Biochemist: The target is ribosomal protein uL22 from Bdellovibrio bacteriovorus, and the binder is a nanobody, numbered sequentially along its chain.

Target: MEVKASLKYARVGAQKARLVADLVRGKDVNEAVKTLTFLNKKTAGMVKKLIESAVANAEYKKVMDVDSLYVKAIWVDQGPVLKRFRPRAQGRAFGVRKKTSHINVVLEEK

Starting design: QVQLQESGGGLVQAGGSLRLSCAASGRIDSARLMGWFRQAPGKEREFVAAVYLVLNITYYADSVKGRFTISRDNAKNTVFLQMNSLKPEDTAVYYCAGFRARRRNFDPSQVIYWGKGTQVTVSS

This is the structural model for those sequences.
């Protein structure tokens, strides 16, 4: 029995998000959340909230054992790159690229 | 070895409030939840409330929902039970417990660590 959640358009590049995702792949949700909490990184906070959302979905259904949930799959898709221009400082506008990503998680009962 | 120490019990009039505390000494690696059971004279221990140590999920017995609130202090291995709108039926020894529960089965036999208990008496 599986439960899924996604965070679309996260303001983080896919490569950075994948590093965090790799830390929790295969862990039970209790250990995954513990790991992410102690990292004190914005990206870790995003993944933590995503996992917590998936756990909440599982708890709402009341058919899954929360203590048995683990991160079966977690992956990051590249999202659109947002382009911004800063005000002129020396007669040239400089483009600023804001990377986004989509973070997806599947929890499964062991 | 883990020891659980309760505090905050006492005598209160009906409609009053008490706040119980439970501090854990040492690691509680075998338990995923901390919470409270109670035992009134002549009755069996019954579940009151629990919270996961890492996850943000709480559970309450039907008899206390809306009146009691469980919380924890992340930094101190401490859980609290705020008991409002107390009734004489709440009179019992309240035990802190560390445990794991499968599918919301909060049976005393699943408890790994028991506290010594603190008396709560609610007068009419």
């Amino acid at each position: 029995m599986e439960v899924k959640a996604s965070l679309k358009y996260a303001r983080v590049g896919a490569q950075k998000a994948r590093l965090v995702a790799d830390l929790v792949r295969g862990k039970d949700v209790n250990e995954a959340v513990k790991t992410l909490t102690f990292l004190n990184k914005k990206t870790a906070g995003m993944v933590k909230k995503l996992i917590e959302s998936a756990v909440a979905n599982a708890e709402y259904k009341k058919v899954m054992d929360v203590d048995s949930l683990y991160v079966k799959a977690i992956w990051v898709d590249q999202g659109p790159v947002l382009k911004r221009f800063r005000p002129r400082a020396q007669g040239r506008a400089f483009g600023v690229r804001k990377k986004t990503s989509h973070i997806n998680v599947v929890l499964e009962e062991k | 070895q883990v020891q659980l120490q309760e505090s905050g019990g006492g005598l209160v009039q009906a409609g009053g409030s008490l706040r119980l505390s439970c501090a854990a000494s040492g690691r509680i690696d075998s338990a995923r939840l901390m919470g409270w059971f109670r035992q009134a004279p002549g009755k069996e221990r019954e579940f009151v409330a629990a919270v996961y140590l890492v996850l943000n999920i709480t559970y309450y017995a039907d008899s206390v929902k809306g009146r009691f609130t469980i919380s924890r202090d992340n930094a101190k291995n401490t859980v609290f039970l705020q008991m409002n709108s107390l009734k004489p039926e709440d009179t019992a020894v309240y035990y802190c417990a560390g445990f794991r529960a499968r599918r919301r089965n909060f049976d005393p036999s699943q408890v790994i660590y028991w506290g010594k208990g603190t008396q709560v008496t609610v007068s009419s």

How does the nanobody sit?

Structural biologist: Every structure and outcome here is computed, and none is measured in an experiment. The binder's CDR2 lies against a helical surface, with Y52, V54, L55 and I57 covering a patch that includes the target's V33 and V66. Binder Y59 hydrogen-bonds to target E59. Around that patch, binder arginines pair with target acids: R32 in CDR1 with D28, and in CDR3, R100 with D67, R102 with D65, R103 with E109 and R104 with E59.

Biochemist: The first candidate is L55F. That leucine rests against target V33. What happens?

Structural biologist: Predicted binding is essentially unchanged, so the starting design remains the incumbent. The ring reaches target V29, V33, E52, V55 and V66, but binder Y52 stops leaning on target D67. The gain and the loss may cancel.

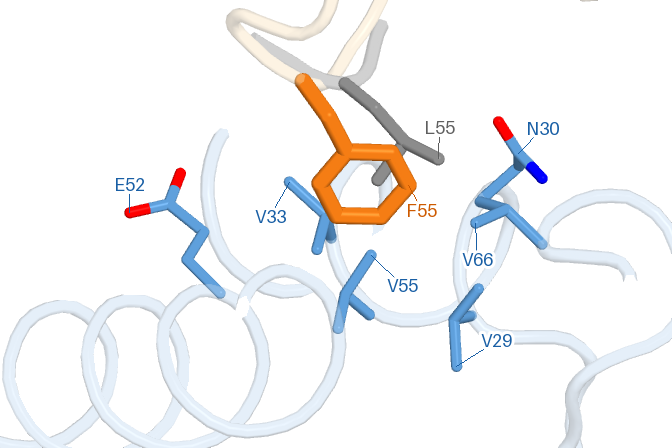
L55F near target V29, V33, E52, V55 and V66, with the old side chain gray, the new one orange and target residues blue. These views use one predicted model apiece and draw its polar contacts as dashes; the text counts only contacts that most of the models share.

Biochemist: What about L33A, I57G and A101P together? Binder L33 has no lasting contact, I57 lies against target E59 and V66, and A101 grazes D65 and D67.

Structural biologist: That candidate comes out behind in the prediction. G57 touches nothing, binder Y52 leaves target V66, and R100 loses its salt bridge to D67. Uncovering V66 is a plausible cost, though the mutations can't be separated.

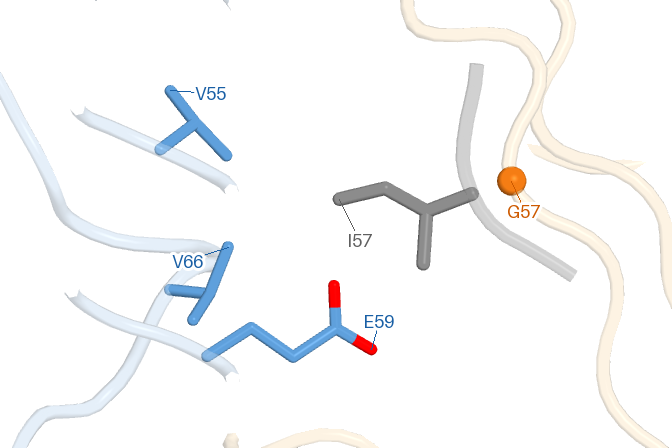
I57G with target V55, E59 and V66.

Biochemist: Then R103N. The arginine pairs with target E109, rests on D65 and hydrogen-bonds to the backbone of V63.

Structural biologist: Predicted binding is improved, and this becomes the incumbent. N103 gives up E109 and V63 but stays against D65, adding a backbone hydrogen bond to it. Perhaps the shorter side chain lets the loop settle closer, which could outweigh an exposed salt bridge.

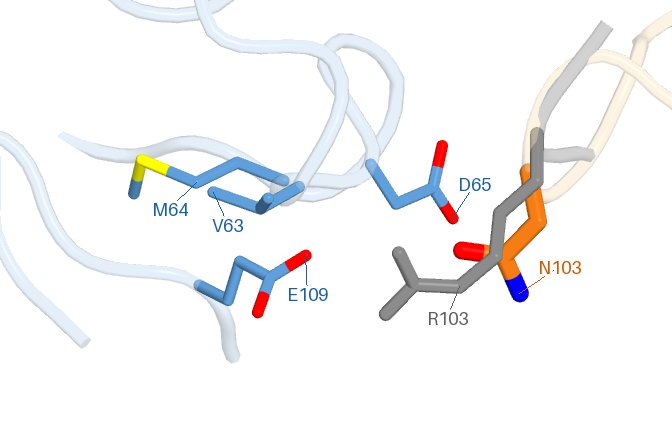
R103N with target V63, M64, D65 and E109.

Biochemist: And R32D? In the incumbent, R32 bridges target D28 and D67, bonds to the D67 backbone and touches N30.

Structural biologist: It is computed to be strongly unfavorable, and the nanobody has no reliable placement. Aspartate puts a negative charge between acidic residues, so repulsion probably replaces attraction.

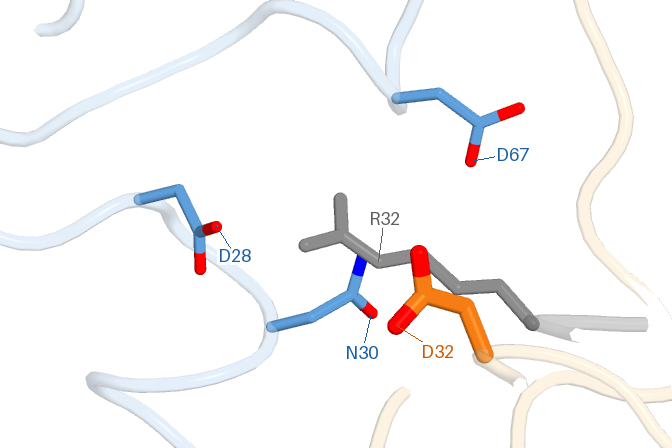
R32D with target D28, N30 and D67.

Biochemist: Y59F removes the hydroxyl from the tyrosine that lies against target E59 and hydrogen-bonds to it.

Structural biologist: Predicted binding is greatly reduced. The ring still touches E59, but the hydrogen bond is gone, as is the one from binder Y52 to target D67. The hydroxyl appears to help hold CDR2 in position.

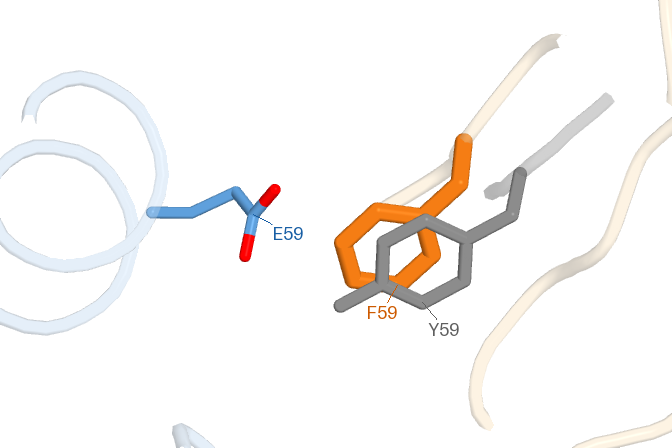
Y59F with target E59.

Biochemist: What does Y59R do at that same contact with E59?

Structural biologist: It falls behind in the prediction, though by less than phenylalanine. R59 forms a salt bridge with E59, while binder L55 loses a contact with target V29 and R100 loses D67. The site seems to favor a hydrogen-bond donor on a rigid ring, and each replacement supplies only part of that.

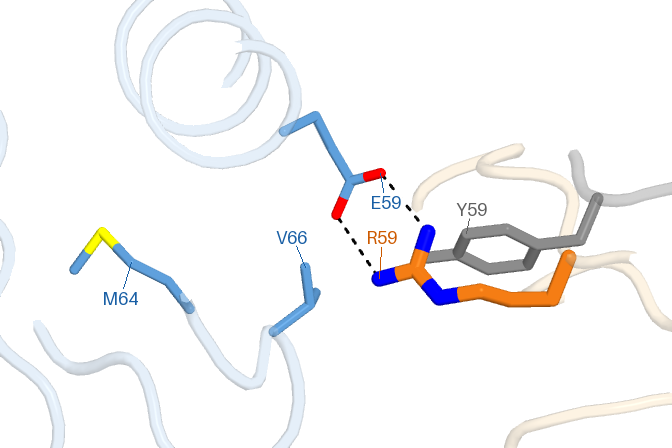
Y59R with target E59, M64 and V66.

Biochemist: Now Y52S, R102N and N103K. Y52 hydrogen-bonds to target D67, R102 pairs with D65, and N103 nestles against D65 with its backbone bond.

Structural biologist: The combination comes out far behind in the prediction, with no dependable binding arrangement. Disturbing the partners of D65 and D67 together may be too much, but no single mutation can be blamed.

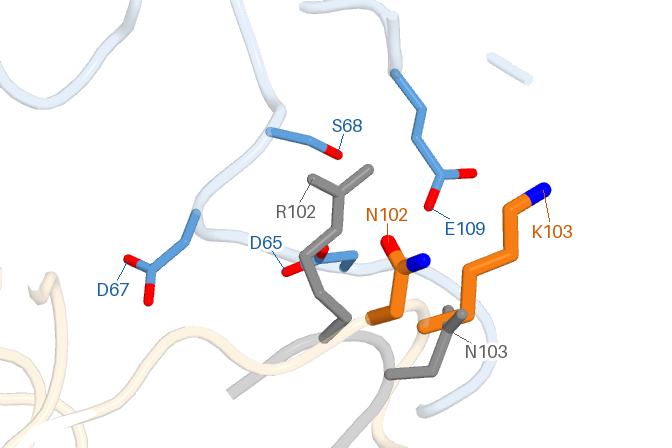
N103K and R102N with target D65, D67, S68 and E109.

Biochemist: Consider N56P, I57L and P108E. N56 only brushes target E52, I57 covers E59 and V66, and P108 stays clear of the target.

Structural biologist: This is computed to be favorable, and the new incumbent carries all three. P56 sits against E52, L57 keeps E59 and V66, and E108 makes no lasting contact. Binder Y52 loses its hydrogen bond to target D67, and N103 no longer presses on D65. Proline may stiffen the CDR2 turn in a useful shape, but the credit belongs to the set.

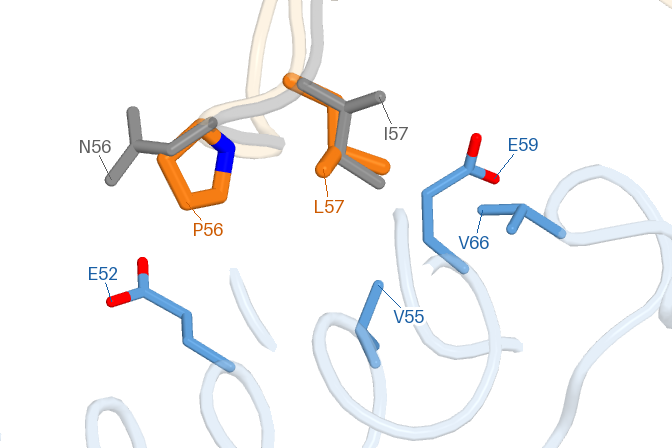
I57L and N56P with target E52, V55, E59 and V66.

Biochemist: How about R32W, A101G and R104G? R32 holds target D28 and D67, and A101 skims D65 and D67. R104 pairs with E59, lies along K62 to M64 and bonds to that loop's backbone.

Structural biologist: Predicted binding drops sharply. W32 touches target N30 and E31 without any salt bridge, G104 contacts nothing, and binder R100 loses D67. Removing positive charges from this acidic surface is the likely cause, with each mutation's share unknown.

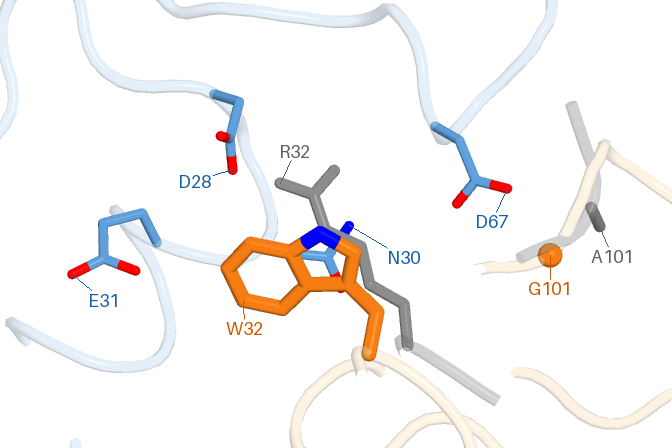
R32W and A101G with target D28, N30, E31 and D67.

Biochemist: T58A changes a CDR2 residue with no persistent target contact.

Structural biologist: The prediction is about level, and the incumbent stays. Alanine makes no contact either, so this side chain seems to contribute little.

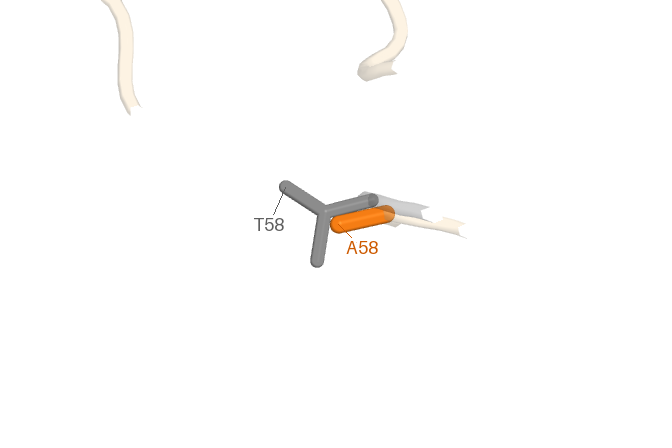
T58A, with no target residue near enough to draw.

Biochemist: And D107S, in CDR3, where the aspartate is also off the interface?

Structural biologist: Predicted binding hardly moves, so it isn't kept. S107 stays off the target too. Binder N103 regains its fit against target D65 while V54 loses N30, shifts with no apparent net effect.

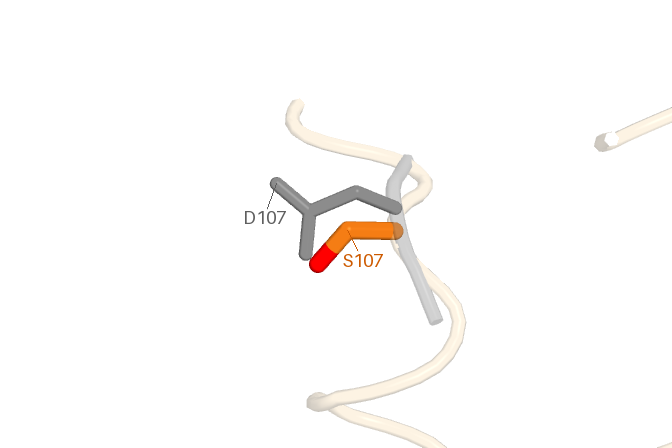
D107S, with no target residue in range.

Biochemist: What of R102F? By now that arginine only grazes target D65 and D67.

Structural biologist: It is computed to be unfavorable. F102 just skims D65, D67 and S68, while binder R32 loses its bond to the D67 backbone and V54 loses target N30. A positive charge may help near these aspartates even without a stable salt bridge.

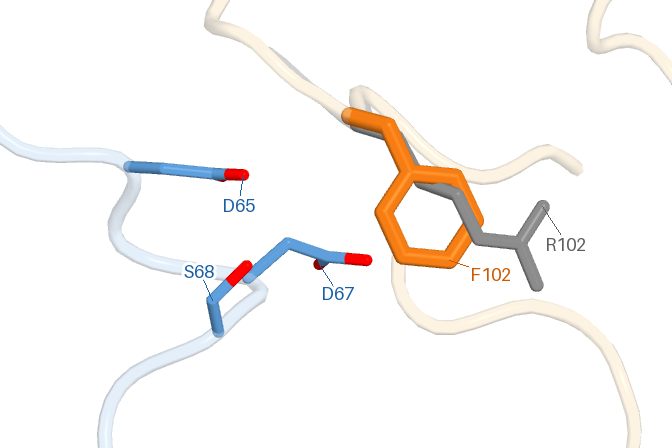
R102F with target D65, D67 and S68.

Biochemist: L55F comes up again, on the present incumbent, where the leucine touches target V29 and V33.

Structural biologist: This time it lands far behind in the prediction. The ring reaches the same residues as before, including target E52, but binder P56 loses E52 and V54 loses N30. The remodelled CDR2 may have less freedom to accommodate it. A mutation that is neutral in one background can be costly in another.

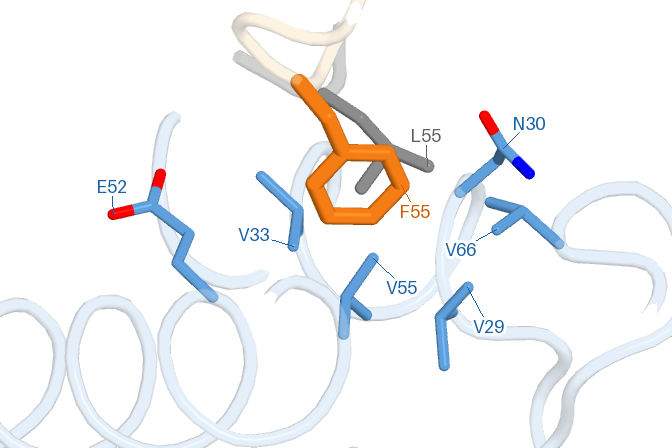
L55F with target V29, V33, E52, V55 and V66.

Biochemist: Take R32K, L57F and R104M. R32 bridges target D28 and D67, L57 lies on E59 and V66, and R104 grips E59 and the K62 to M64 loop.

Structural biologist: Predicted binding is much reduced, and no trustworthy complex emerges. Lysine keeps the charge but lacks arginine's broad hydrogen-bonding group, methionine can't form a salt bridge, and phenylalanine adds bulk. Any of those could contribute.

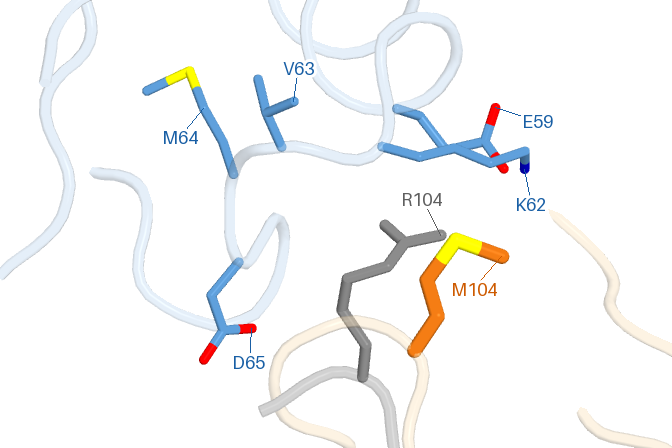
R104M with target E59, K62, V63, M64 and D65.

Biochemist: L55S puts serine where leucine meets target V29 and V33.

Structural biologist: That is computed to be highly unfavorable, leaving the binding position uncertain. Serine is probably too small and polar to cover the valines. Together with the phenylalanine results, this suggests a site for a medium-sized hydrophobic side chain.

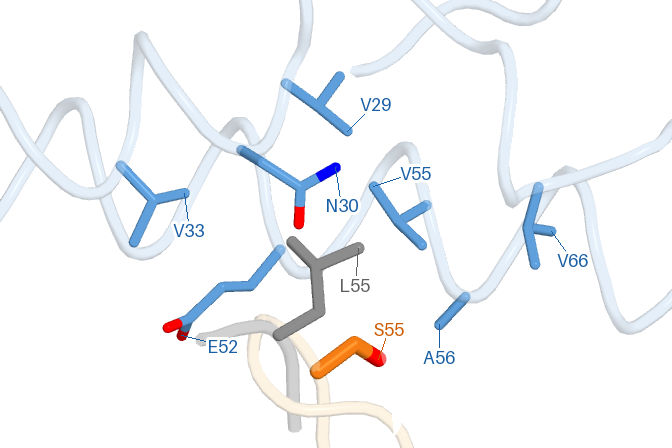
L55S with target V29, V33, V55 and V66.

Biochemist: And R32G, L55W and L57E? The old residues hold target D28 and D67, V29 and V33, and E59 and V66, respectively.

Structural biologist: The candidate trails by a wide margin in the prediction, without a convincing docked structure. Glycine removes the salt bridges, tryptophan may crowd the valines, and glutamate would bring negative charge beside E59. Their separate effects are unresolved.

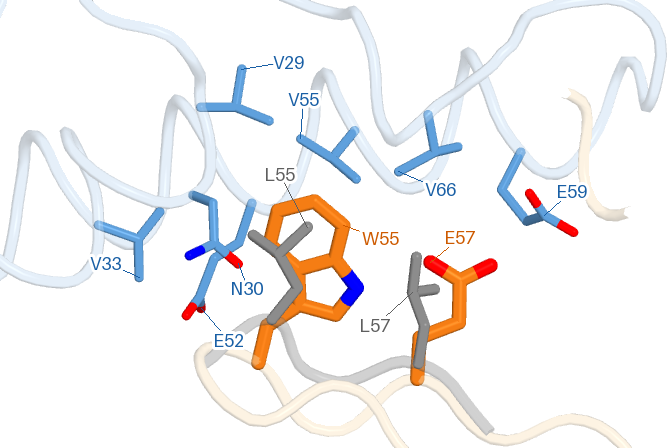
L55W and L57E, laid onto the earlier design's pose, with target V29, V33, E59 and V66.

Biochemist: What about F99I, A101P and I112L? Only A101 reaches the target, lightly touching D65 and D67.

Structural biologist: Predicted binding is reduced. P101 rests against D67, and I99 and L112 remain off the target. Binder R100 loses its salt bridge to D67, and R32 its bond to that residue's backbone. The earlier candidate with A101P also lost the R100 bridge, which makes proline a suspect, though it never appears alone.

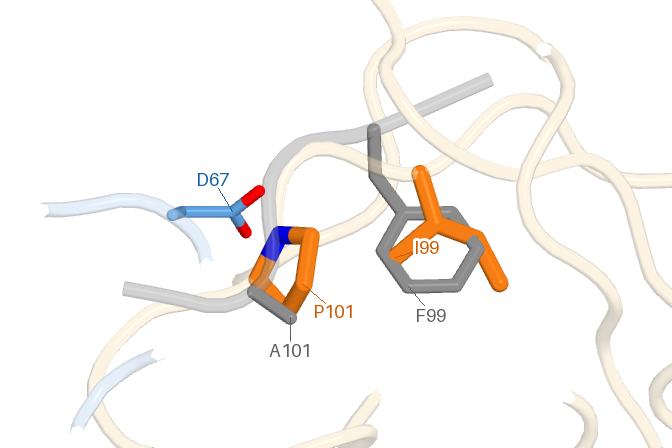
A101P and F99I with target D67.

Biochemist: V54I enlarges the valine that contacts target N30, V33 and K34.

Structural biologist: It comes out ahead in the prediction and becomes the incumbent. I54 keeps V33 and K34 and lets go of N30, while binder R32 adds a salt bridge to target E31. The extra carbon may fit better against V33 and the nonpolar stem of K34.

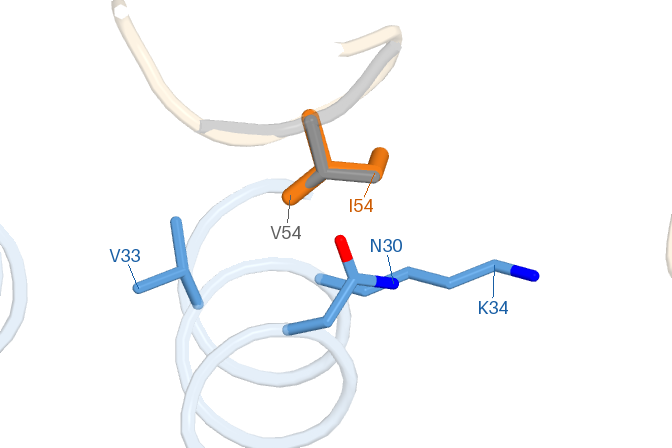
V54I with target N30, V33 and K34.

Biochemist: And P56T, replacing the proline that sits against target E52?

Structural biologist: The prediction puts it behind, so proline stays. T56 has no lasting target contact, and although binder Y52 regains its hydrogen bond to target D67 and I54 picks up N30, these don't compensate. This supports a role for proline itself, through its contact with E52, its rigidity or both.

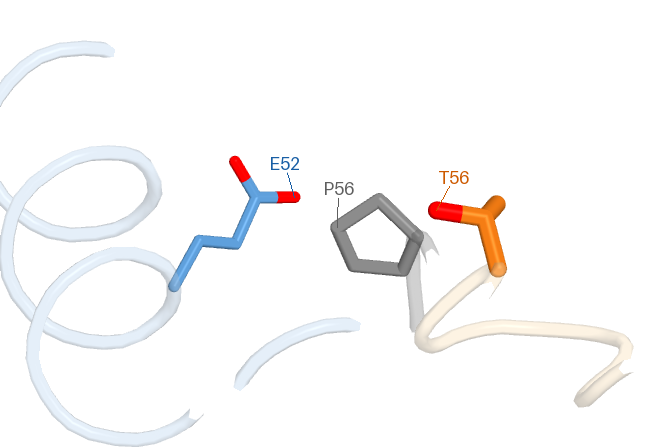
P56T with target E52.

Biochemist: Which design is best overall?

Structural biologist: The one carrying V54I, N56P, I57L, R103N and P108E. It comes out far ahead of the start in the prediction, with a confidently modelled interface.

Final design: QVQLQESGGGLVQAGGSLRLSCAASGRIDSARLMGWFRQAPGKEREFVAAVYLILPLTYYADSVKGRFTISRDNAKNTVFLQMNSLKPEDTAVYYCAGFRARNRNFDESQVIYWGKGTQVTVSS

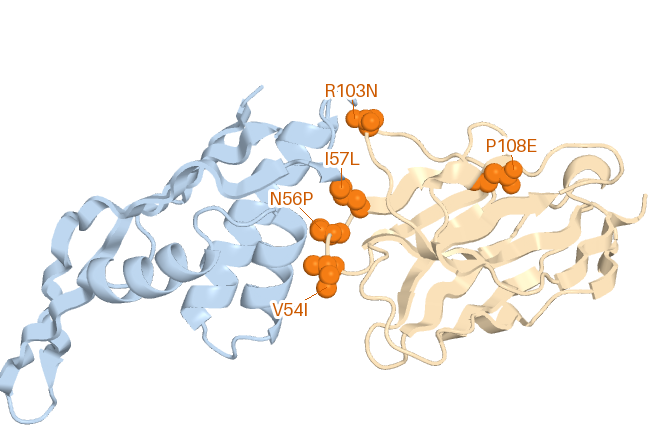
The final complex, with the target pale blue, the binder pale orange and side chains that differ from the start as orange spheres.

Biochemist: So what does this target want from a binder?

Structural biologist: The predictions favor a snug hydrophobic center with positive and polar groups around it. In the center, the binder has isoleucine at 54 against target V33 and K34, leucine at 55 on V29 and V33, and proline at 56 against E52. L57 and Y52 cover target V66, although neither is tested alone. Binder position 59 does best with tyrosine, offering its ring and hydroxyl to target E59.

At the rim, the predictions favor keeping binder R32 among target D28, E31 and D67, and R102 near D65 and D67. R100 pairs with D67 and R104 with E59, though their importance is inferred from contacts and combined mutations. Position 103 does better with asparagine than arginine, its backbone bond going to D65, so extra positive charge doesn't always help.

The predictions argue against an acid at binder position 32, serine or an aromatic ring at 55 once CDR2 is remodelled, threonine at 56, losing the hydroxyl at 59, and CDR3 changes that pull R100 away from target D67.